User: My target is a GreA/GreB C-terminal domain-containing transcription elongation factor from Cystobacterineae, possibly just one domain of it.

Target sequence: MSHSYARDMDKVFLTSQLAGKLKNLYEQALRSATDARTDARSGAPRAVNLAAATRNRLEAAQAAWEAVADFKPTPLLKGERIKLGSLVEVEDGEGGKTLFIAPAGAGEELEGPGGDGLFQVVTPVSPLGKGLLGKKVGDVVEVMVKGELTEWDITWAA

Starting nanobody: EVQLVESGGRLVRTGGSLRLSCAASGDIKRIFYVGWFRQAPGKEREVVAEIDVRLGITWHADFVKGRFTISRDNAKNTVYLQMNSLKPEDTAVYYCAADLIGTKSGEYEHWGQGTQVTVSS

Structure prediction before any mutation:
Amino acid sequence: MSHSYARDMDKVFLTSQLAGKLKNLYEQALRSATDARTDARSGAPRAVNLAAATRNRLEAAQAAWEAVADFKPTPLLKGERIKLGSLVEVEDGEGGKTLFIAPAGAGEELEGPGGDGLFQVVTPVSPLGKGLLGKKVGDVVEVMVKGELTEWDITWAA
Amino acid sequence: EVQLVESGGRLVRTGGSLRLSCAASGDIKRIFYVGWFRQAPGKEREVVAEIDVRLGITWHADFVKGRFTISRDNAKNTVYLQMNSLKPEDTAVYYCAADLIGTKSGEYEHWGQGTQVTVSS
Repeated sequence: MSHSYARDMDKVFLTSQLAGKLKNLYEQALRSATDARTDARSGAPRAVNLAAATRNRLEAAQAAWEAVADFKPTPLLKGERIKLGSLVEVEDGEGGKTLFIAPAGAGEELEGPGGDGLFQVVTPVSPLGKGLLGKKVGDVVEVMVKGELTEWDITWAA
Repeated sequence: EVQLVESGGRLVRTGGSLRLSCAASGDIKRIFYVGWFRQAPGKEREVVAEIDVRLGITWHADFVKGRFTISRDNAKNTVYLQMNSLKPEDTAVYYCAADLIGTKSGEYEHWGQGTQVTVSS
């Protein structure tokens, strides 16, 4: 019970931090889309094209923020395979990193309480995140990025 | 499904004031912008003002700047148009409309029924 509470607090802290980062990105996207919408009232083709592009980015940013804002990660139970909301340590022979599997925000970097620890966000659709789902500690995940094959050993999960 | 209902249109004298209301219901989480539009007889519909419902960023057409103010009350899911210093040329049916996530960029697809504003000289 006490250890579950400690892990829950870490995941809540990480999720809130990620939601804040995505909220900021959403607000920037909203300002950009609003400005482009105003400029497009002129009818100029370049302004109209920009309004469409900024609208697409706005919709994506809103979806990402809402997905994380509503997200309630749960502890990894005994015997349970890695899932959305898992914290996972991986190693590739050169070094390790700690990942947070979240519904959105792939590529964001998070810090633990007091700036302790570095967590990299992956998602179910990003290469490493996709490979981690359904795995257990001790498994190997192979990921192809830019033509390079990397093997990651799963060394810890929660 | 988003529904919009305007209210508040009536007859007023030149120089008078009026506040229009646009109550939103249904799947309101999808709304990005609410806009006020107007259409006078024989004329094309024109945008009067817009507000983004999350941050409250507003835009007003030049012909109403300083006289009309768009605003929102999130607790009531309602957007207002405060209309001051009214002129006879402000006479029109006023509509509110919503721009929703998942629709074409910049297009208002959901419209209220309209409310008549008449400004007498």

How does this design sit on the target?

Reply: The prediction cannot place it reliably. All structures and binding outcomes here are computed, not measured. Residues are numbered sequentially along each chain, without an antibody numbering scheme. Each trial is compared with the parent sequence, meaning the best design so far.

User: What happens with phenylalanine 32 to tryptophan plus tyrosine 33 to alanine, in CDR1?

Reply: The pair ranks worse. It enlarges one aromatic side chain and removes its neighbour's ring, but neither design has a dependable pose, so contacts cannot explain the result.

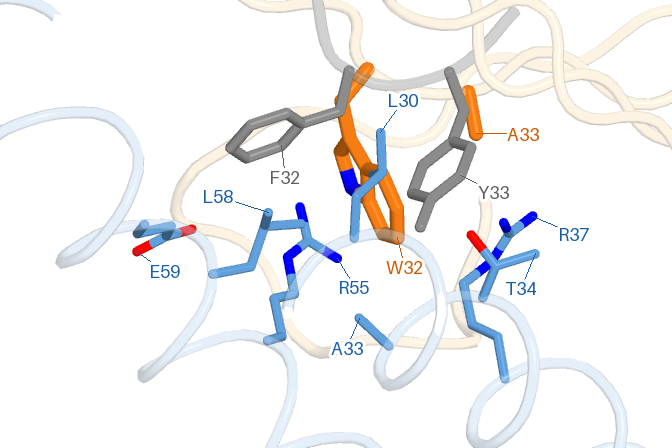
Phenylalanine 32 to tryptophan and tyrosine 33 to alanine, with old side chains gray, new ones orange, and target residues including Thr34 and Leu58 blue. Only one of the repeated predictions is pictured each time, with dashes for its possible hydrogen bonds; a bond that most other predictions lack is treated as absent in the text.

User: And aspartate 52 to threonine, in CDR2?

Reply: Predicted affinity increases greatly. The nanobody now takes a defined pose, with its Thr52 against the target's helical Thr34. A small, neutral side chain probably suits this spot better than a carboxylate, which is costly to shield from water. This becomes the parent sequence.

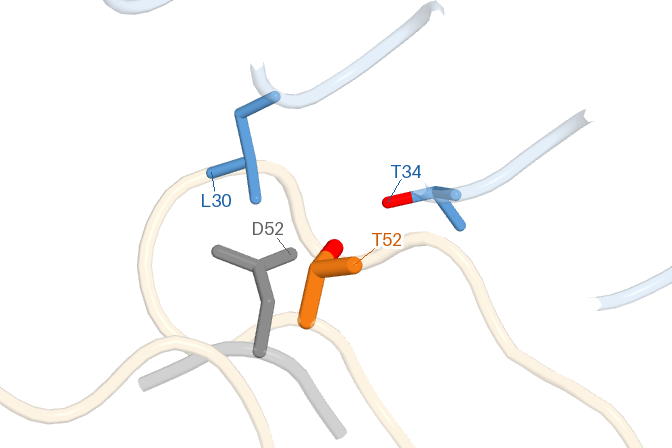
Aspartate 52 to threonine, beside target Leu30 and Thr34.

User: What about tyrosine 33 to glutamine?

Reply: It ranks far worse. The binder's Tyr33 hydrogen-bonds to the backbone and side chain of target Thr34, and rests against that residue and Arg37. With glutamine, the pose becomes uncertain. Its flexible amide can form hydrogen bonds, but presumably cannot replace the ring's reach and surface.

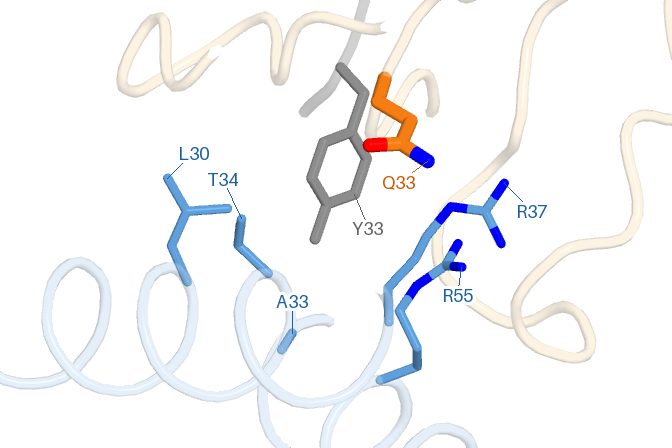
Tyrosine 33 to glutamine, near target Thr34 and Arg37.

User: How does tyrosine 33 to phenylalanine fare?

Reply: The modelled interaction gets much weaker, and no reliable placement remains. Phenylalanine keeps the ring and lacks only the hydroxyl, which suggests that the hydrogen bonds to target Thr34 matter.

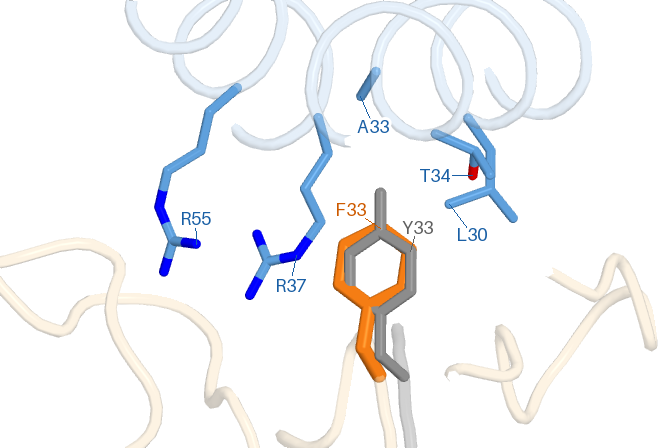
Tyrosine 33 to phenylalanine, with target Ala33, Thr34 and Arg37.

User: And tyrosine 33 to valine?

Reply: This is predicted to bind worse. Valine still touches target Arg37 but loses tyrosine's contacts with Thr34. The binder's Phe32 also shifts from target Tyr26, Glu59 and Gln62 to Ala33 and Thr34, while its Arg54 meets target Leu30. The contacts do not settle why valine retains a pose when phenylalanine does not.

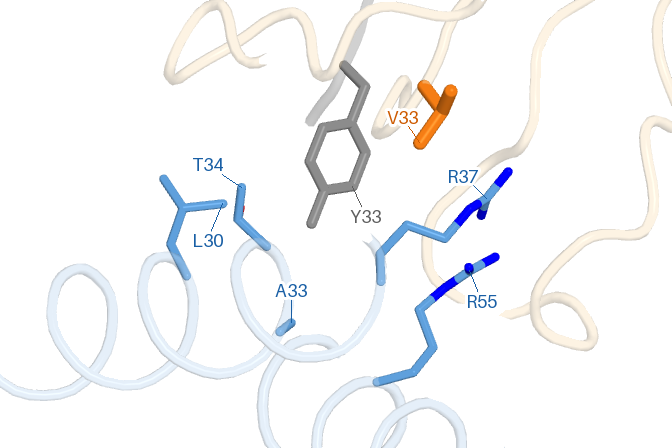
Tyrosine 33 to valine, near target Thr34 and Arg37.

User: What does phenylalanine 32 to isoleucine do, together with threonine 103 to serine in CDR3?

Reply: The design ranks better. The binder's Phe32 lies against target Tyr26, Leu30, Arg55, Leu58, Glu59 and Gln62, whereas Ile32 touches only Leu58. Binder Ser103 keeps threonine's hydrogen bond to target Arg55, and binder Arg54 gains contact with target Leu30. Smaller side chains may let the loops settle more comfortably, though neither mutation can be credited alone. Both join Thr52 in the parent sequence.

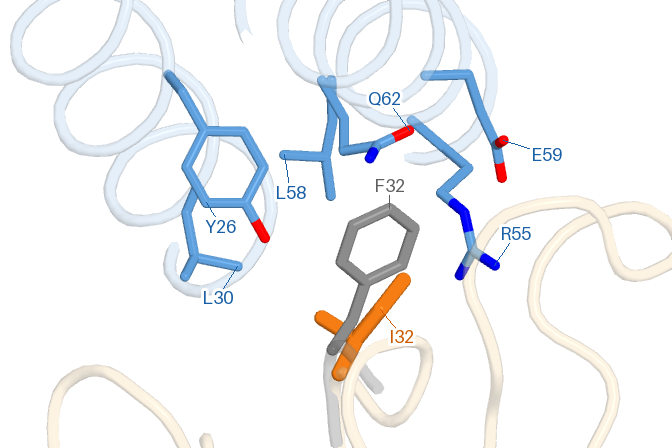
Phenylalanine 32 to isoleucine, among target Tyr26, Leu30, Leu58 and Gln62.

User: What about isoleucine 32 to phenylalanine with aspartate 99 to isoleucine?

Reply: Predicted affinity decreases sharply. In the parent sequence, Ile32 touches target Leu58, and Asp99 in CDR3 forms salt bridges with target Arg37 and Arg55. The variant cannot be placed with confidence. Since Phe32 allows a pose in the previous parent sequence, losing the negative charge is the likelier cause, although this trial does not isolate it.

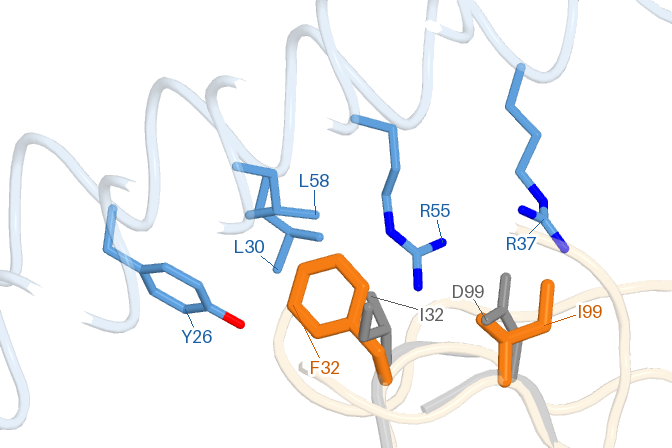
Isoleucine 32 to phenylalanine and aspartate 99 to isoleucine, laid onto the earlier design's pose near target Arg37, Arg55 and Leu58.

User: And isoleucine 57 to tryptophan in CDR2, with glycine 106 to glutamine in CDR3?

Reply: That combination ranks far worse. The binder's Ile57 sits against target Arg31 and Thr34, while tryptophan lies along Glu27, Leu30 and Arg31. Binder position 106 goes from grazing target Arg37 and Arg55 to grazing Val48, Ala51 and Ala52.

Binder Thr52 loses its hydrogen bond to target Thr34, and binder Arg54 leaves target Tyr26 and the similarly charged Lys23 for a salt bridge with Glu66. The added bulk seems to displace the interface, though either mutation could contribute.

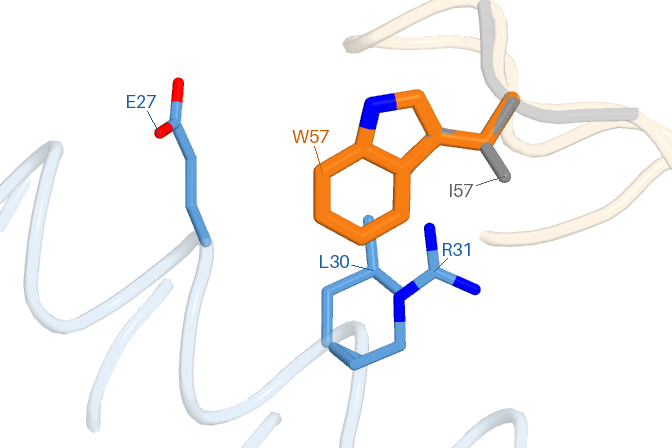
Isoleucine 57 to tryptophan, with the old binder laid onto the new pose beside target Glu27, Leu30 and Arg31.

User: How about isoleucine 32 to leucine plus glycine 102 to asparagine?

Reply: Predicted affinity is about unchanged, so the parent sequence stays. Leucine preserves the hydrophobic contact with target Leu58, and Asn102 in CDR3 keeps glycine's backbone hydrogen bond to target Glu59. Retaining both interactions plausibly explains the tie.

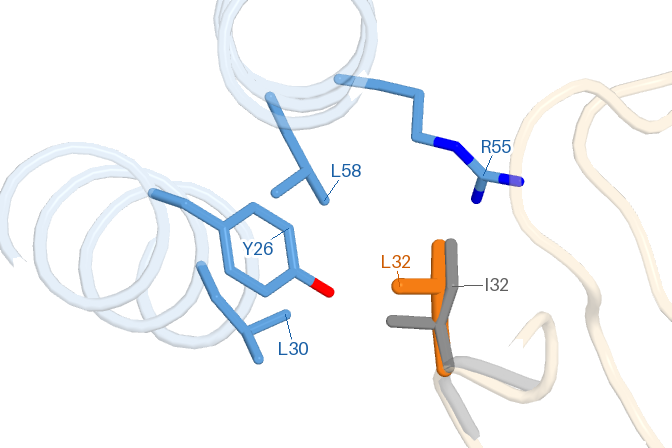
Isoleucine 32 to leucine, near target Leu30 and Leu58.

User: What happens with threonine 52 to histidine?

Reply: It is predicted to bind far worse. In this parent sequence, Thr52 nestles against target Leu30 and hydrogen-bonds to Thr34. Histidine leaves the pose unresolved, perhaps because its ring is too large for that space.

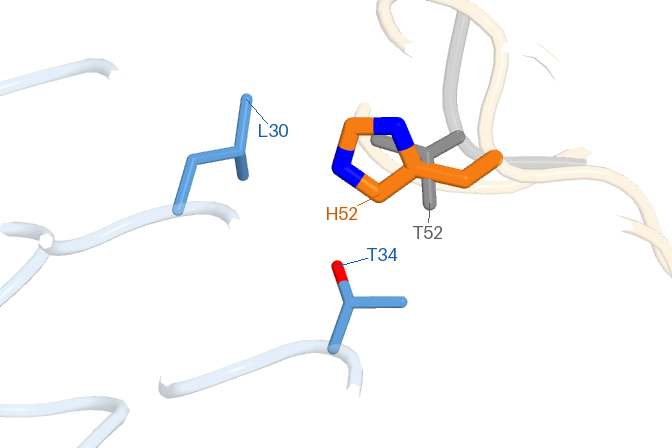
Threonine 52 to histidine, beside target Leu30 and Thr34.

User: And tyrosine 33 to phenylalanine on the current parent sequence?

Reply: It ranks worse. This time a pose survives, with the ring still against target Thr34 and Arg37, but the hydrogen bonds to Thr34 disappear. Binder Val47 gains contact with target Arg41, and binder Arg54 loses target Tyr26. Phenylalanine falls short in both backgrounds, again pointing to the hydroxyl.

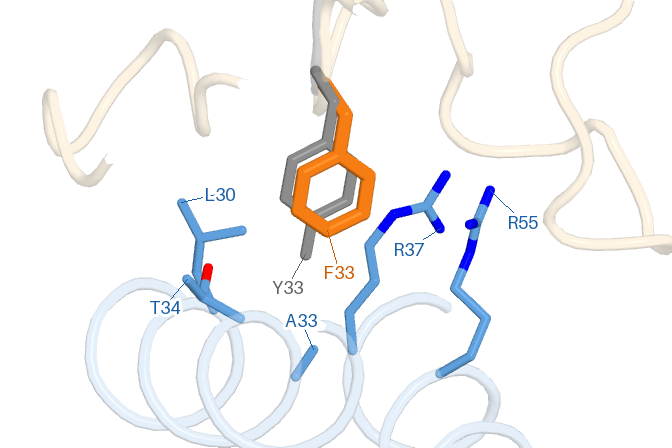
Tyrosine 33 to phenylalanine, near target Thr34 and Arg37.

User: What about isoleucine 32 to methionine with isoleucine 101 to asparagine?

Reply: The modelled interaction gets far weaker. Methionine keeps target Leu58 and adds Arg55. In CDR3, Ile101 covers target Leu58, Glu59 and Gln62; asparagine gives up Leu58 while hydrogen-bonding to Gln62 and the Glu59 backbone.

Binder Lys29 gains a backbone hydrogen bond to target Gln62 and a salt bridge with Asp70, while binder Thr52 trades its hydrogen bond to target Thr34 for simple packing. The new polar contacts may not repay the lost hydrophobic cover, but the mutations' effects cannot be separated.

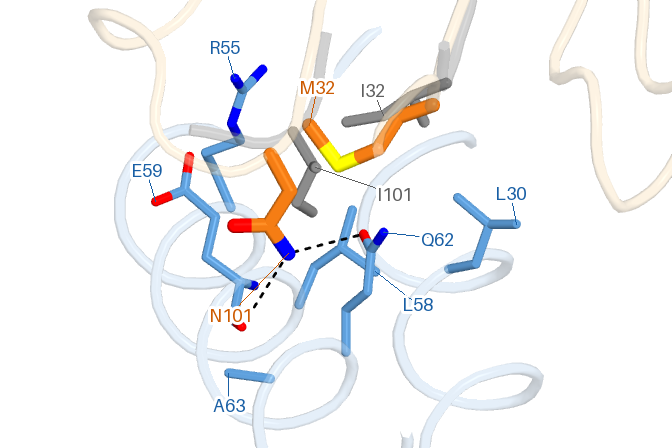
Isoleucine 101 to asparagine and isoleucine 32 to methionine, with target Arg55, Leu58, Glu59 and Gln62.

User: How does glycine 106 to lysine do?

Reply: It ranks about level and is not carried forward. Glycine only brushes target Arg37 and Arg55, whereas lysine lies against Arg55 and makes a backbone hydrogen bond to it. However, binder Ser103 loses its own bond to that arginine. Binder Thr52 loses target Leu30 and touches Thr34 without a hydrogen bond. The gains and losses may cancel.

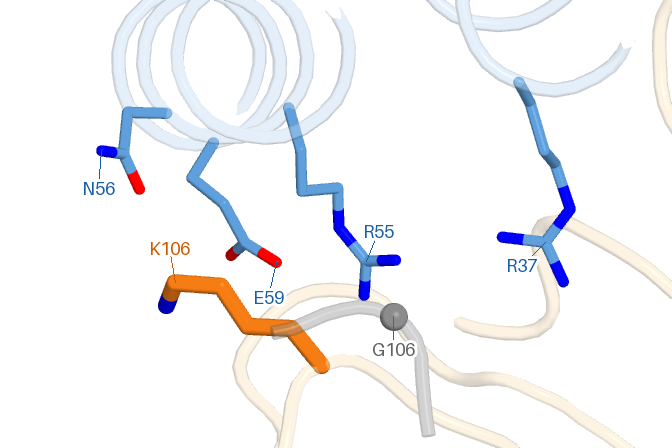
Glycine 106 to lysine, near target Arg37 and Arg55.

User: And glycine 102 to serine?

Reply: Predicted affinity decreases. The backbone hydrogen bond to target Glu59 goes, and serine finds no lasting contact. The binder's Thr52 and Ser103 lose their hydrogen bonds too, though Thr52 rests on target Thr34, and binder Arg54 leaves target Leu30. A shift in the loop could be responsible. Size alone is an unlikely reason, since the variant carrying asparagine here keeps the backbone bond.

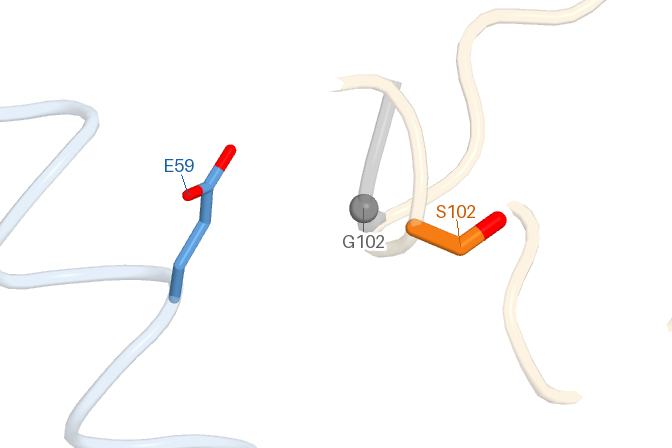
Glycine 102 to serine, beside target Glu59.

User: What about tyrosine 33 to serine with glycine 106 to glutamine?

Reply: Together they rank far worse, with no trustworthy pose. Serine is probably too short to reproduce tyrosine's contacts with target Thr34 and Arg37. Binder Gly106 hardly meets the target, so losing tyrosine is the stronger suspect, but glutamine may share the blame.

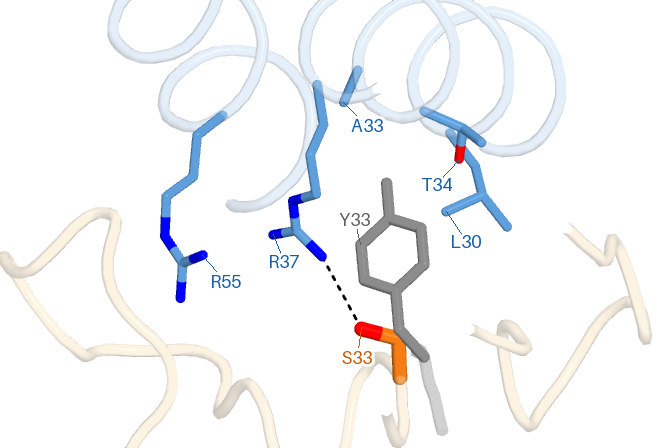
Tyrosine 33 to serine, near target Thr34 and Arg37.

User: And glycine 106 to asparagine?

Reply: The modelled interaction stays about as strong, and the parent sequence is retained. Asparagine turns a glancing contact with target Arg55 into packing, which apparently adds little at this edge of the interface.

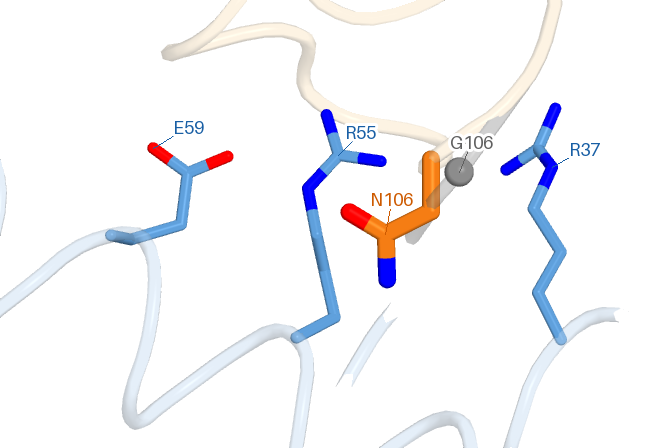
Glycine 106 to asparagine, with target Arg37, Arg55 and Glu59.

User: What does tyrosine 33 to glutamate do?

Reply: It is predicted to bind much worse, and the placement becomes unreliable. A negative charge might seem suited to target Arg37, but glutamate presumably cannot replace a ring that lies against that arginine while holding a hydroxyl to target Thr34.

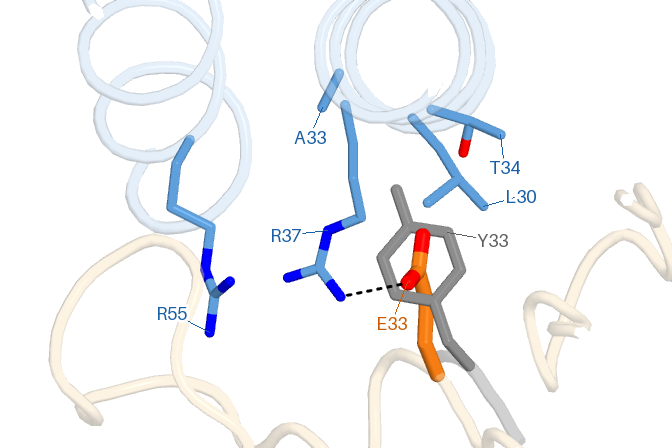
Tyrosine 33 to glutamate, near target Thr34, Arg37 and Arg55.

User: Which design ranks best overall?

Reply: The one combining phenylalanine 32 to isoleucine, aspartate 52 to threonine and threonine 103 to serine. It ranks far better than the start, and its interface is predicted with moderate confidence.

Its sequence is: EVQLVESGGRLVRTGGSLRLSCAASGDIKRIIYVGWFRQAPGKEREVVAEITVRLGITWHADFVKGRFTISRDNAKNTVYLQMNSLKPEDTAVYYCAADLIGSKSGEYEHWGQGTQVTVSS

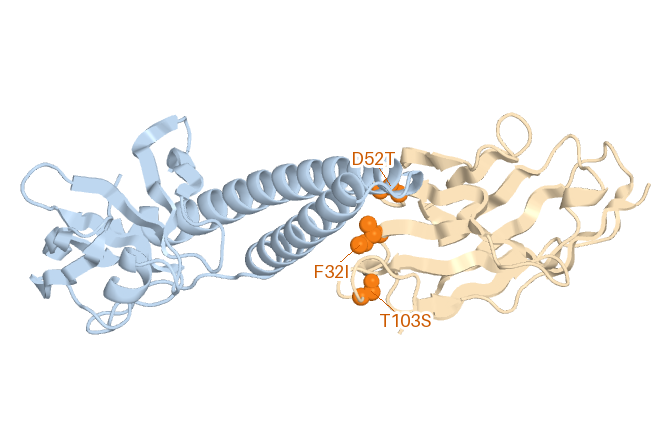
The whole final complex, with the target pale blue, the binder pale orange and side chains that differ from the start as orange spheres.

User: So what does this target want from a binder?

Reply: The predictions favor a close fit around Thr34 on the target's helical surface. That means tyrosine at binder position 33, with both ring and hydroxyl, and small, neutral threonine at 52. Paired mutations suggest, less directly, keeping acidic Asp99 for target Arg37 and Arg55, hydrophobic Ile101 and isoleucine or leucine at 32 for target Leu58, and Ile57 for target Arg31 and Thr34.

In CDR3, the favored design uses the Gly102 backbone to reach target Glu59, and Ser103 and the Leu100 backbone to reach target Arg55. In CDR2, Glu50 pairs with target Arg37 and Arg41, Arg54 pairs with target Glu27, and the binder's Leu55 and Trp59 add packing, though no trial changes these CDR2 residues.

Binder position 106 accepts lysine or asparagine without clear benefit. The predictions argue against replacing Tyr33, placing aspartate or histidine at 52, or putting serine at 102. More tentatively, they disfavor extra bulk at 57, loss of the charge at 99 and a polar side chain at 101.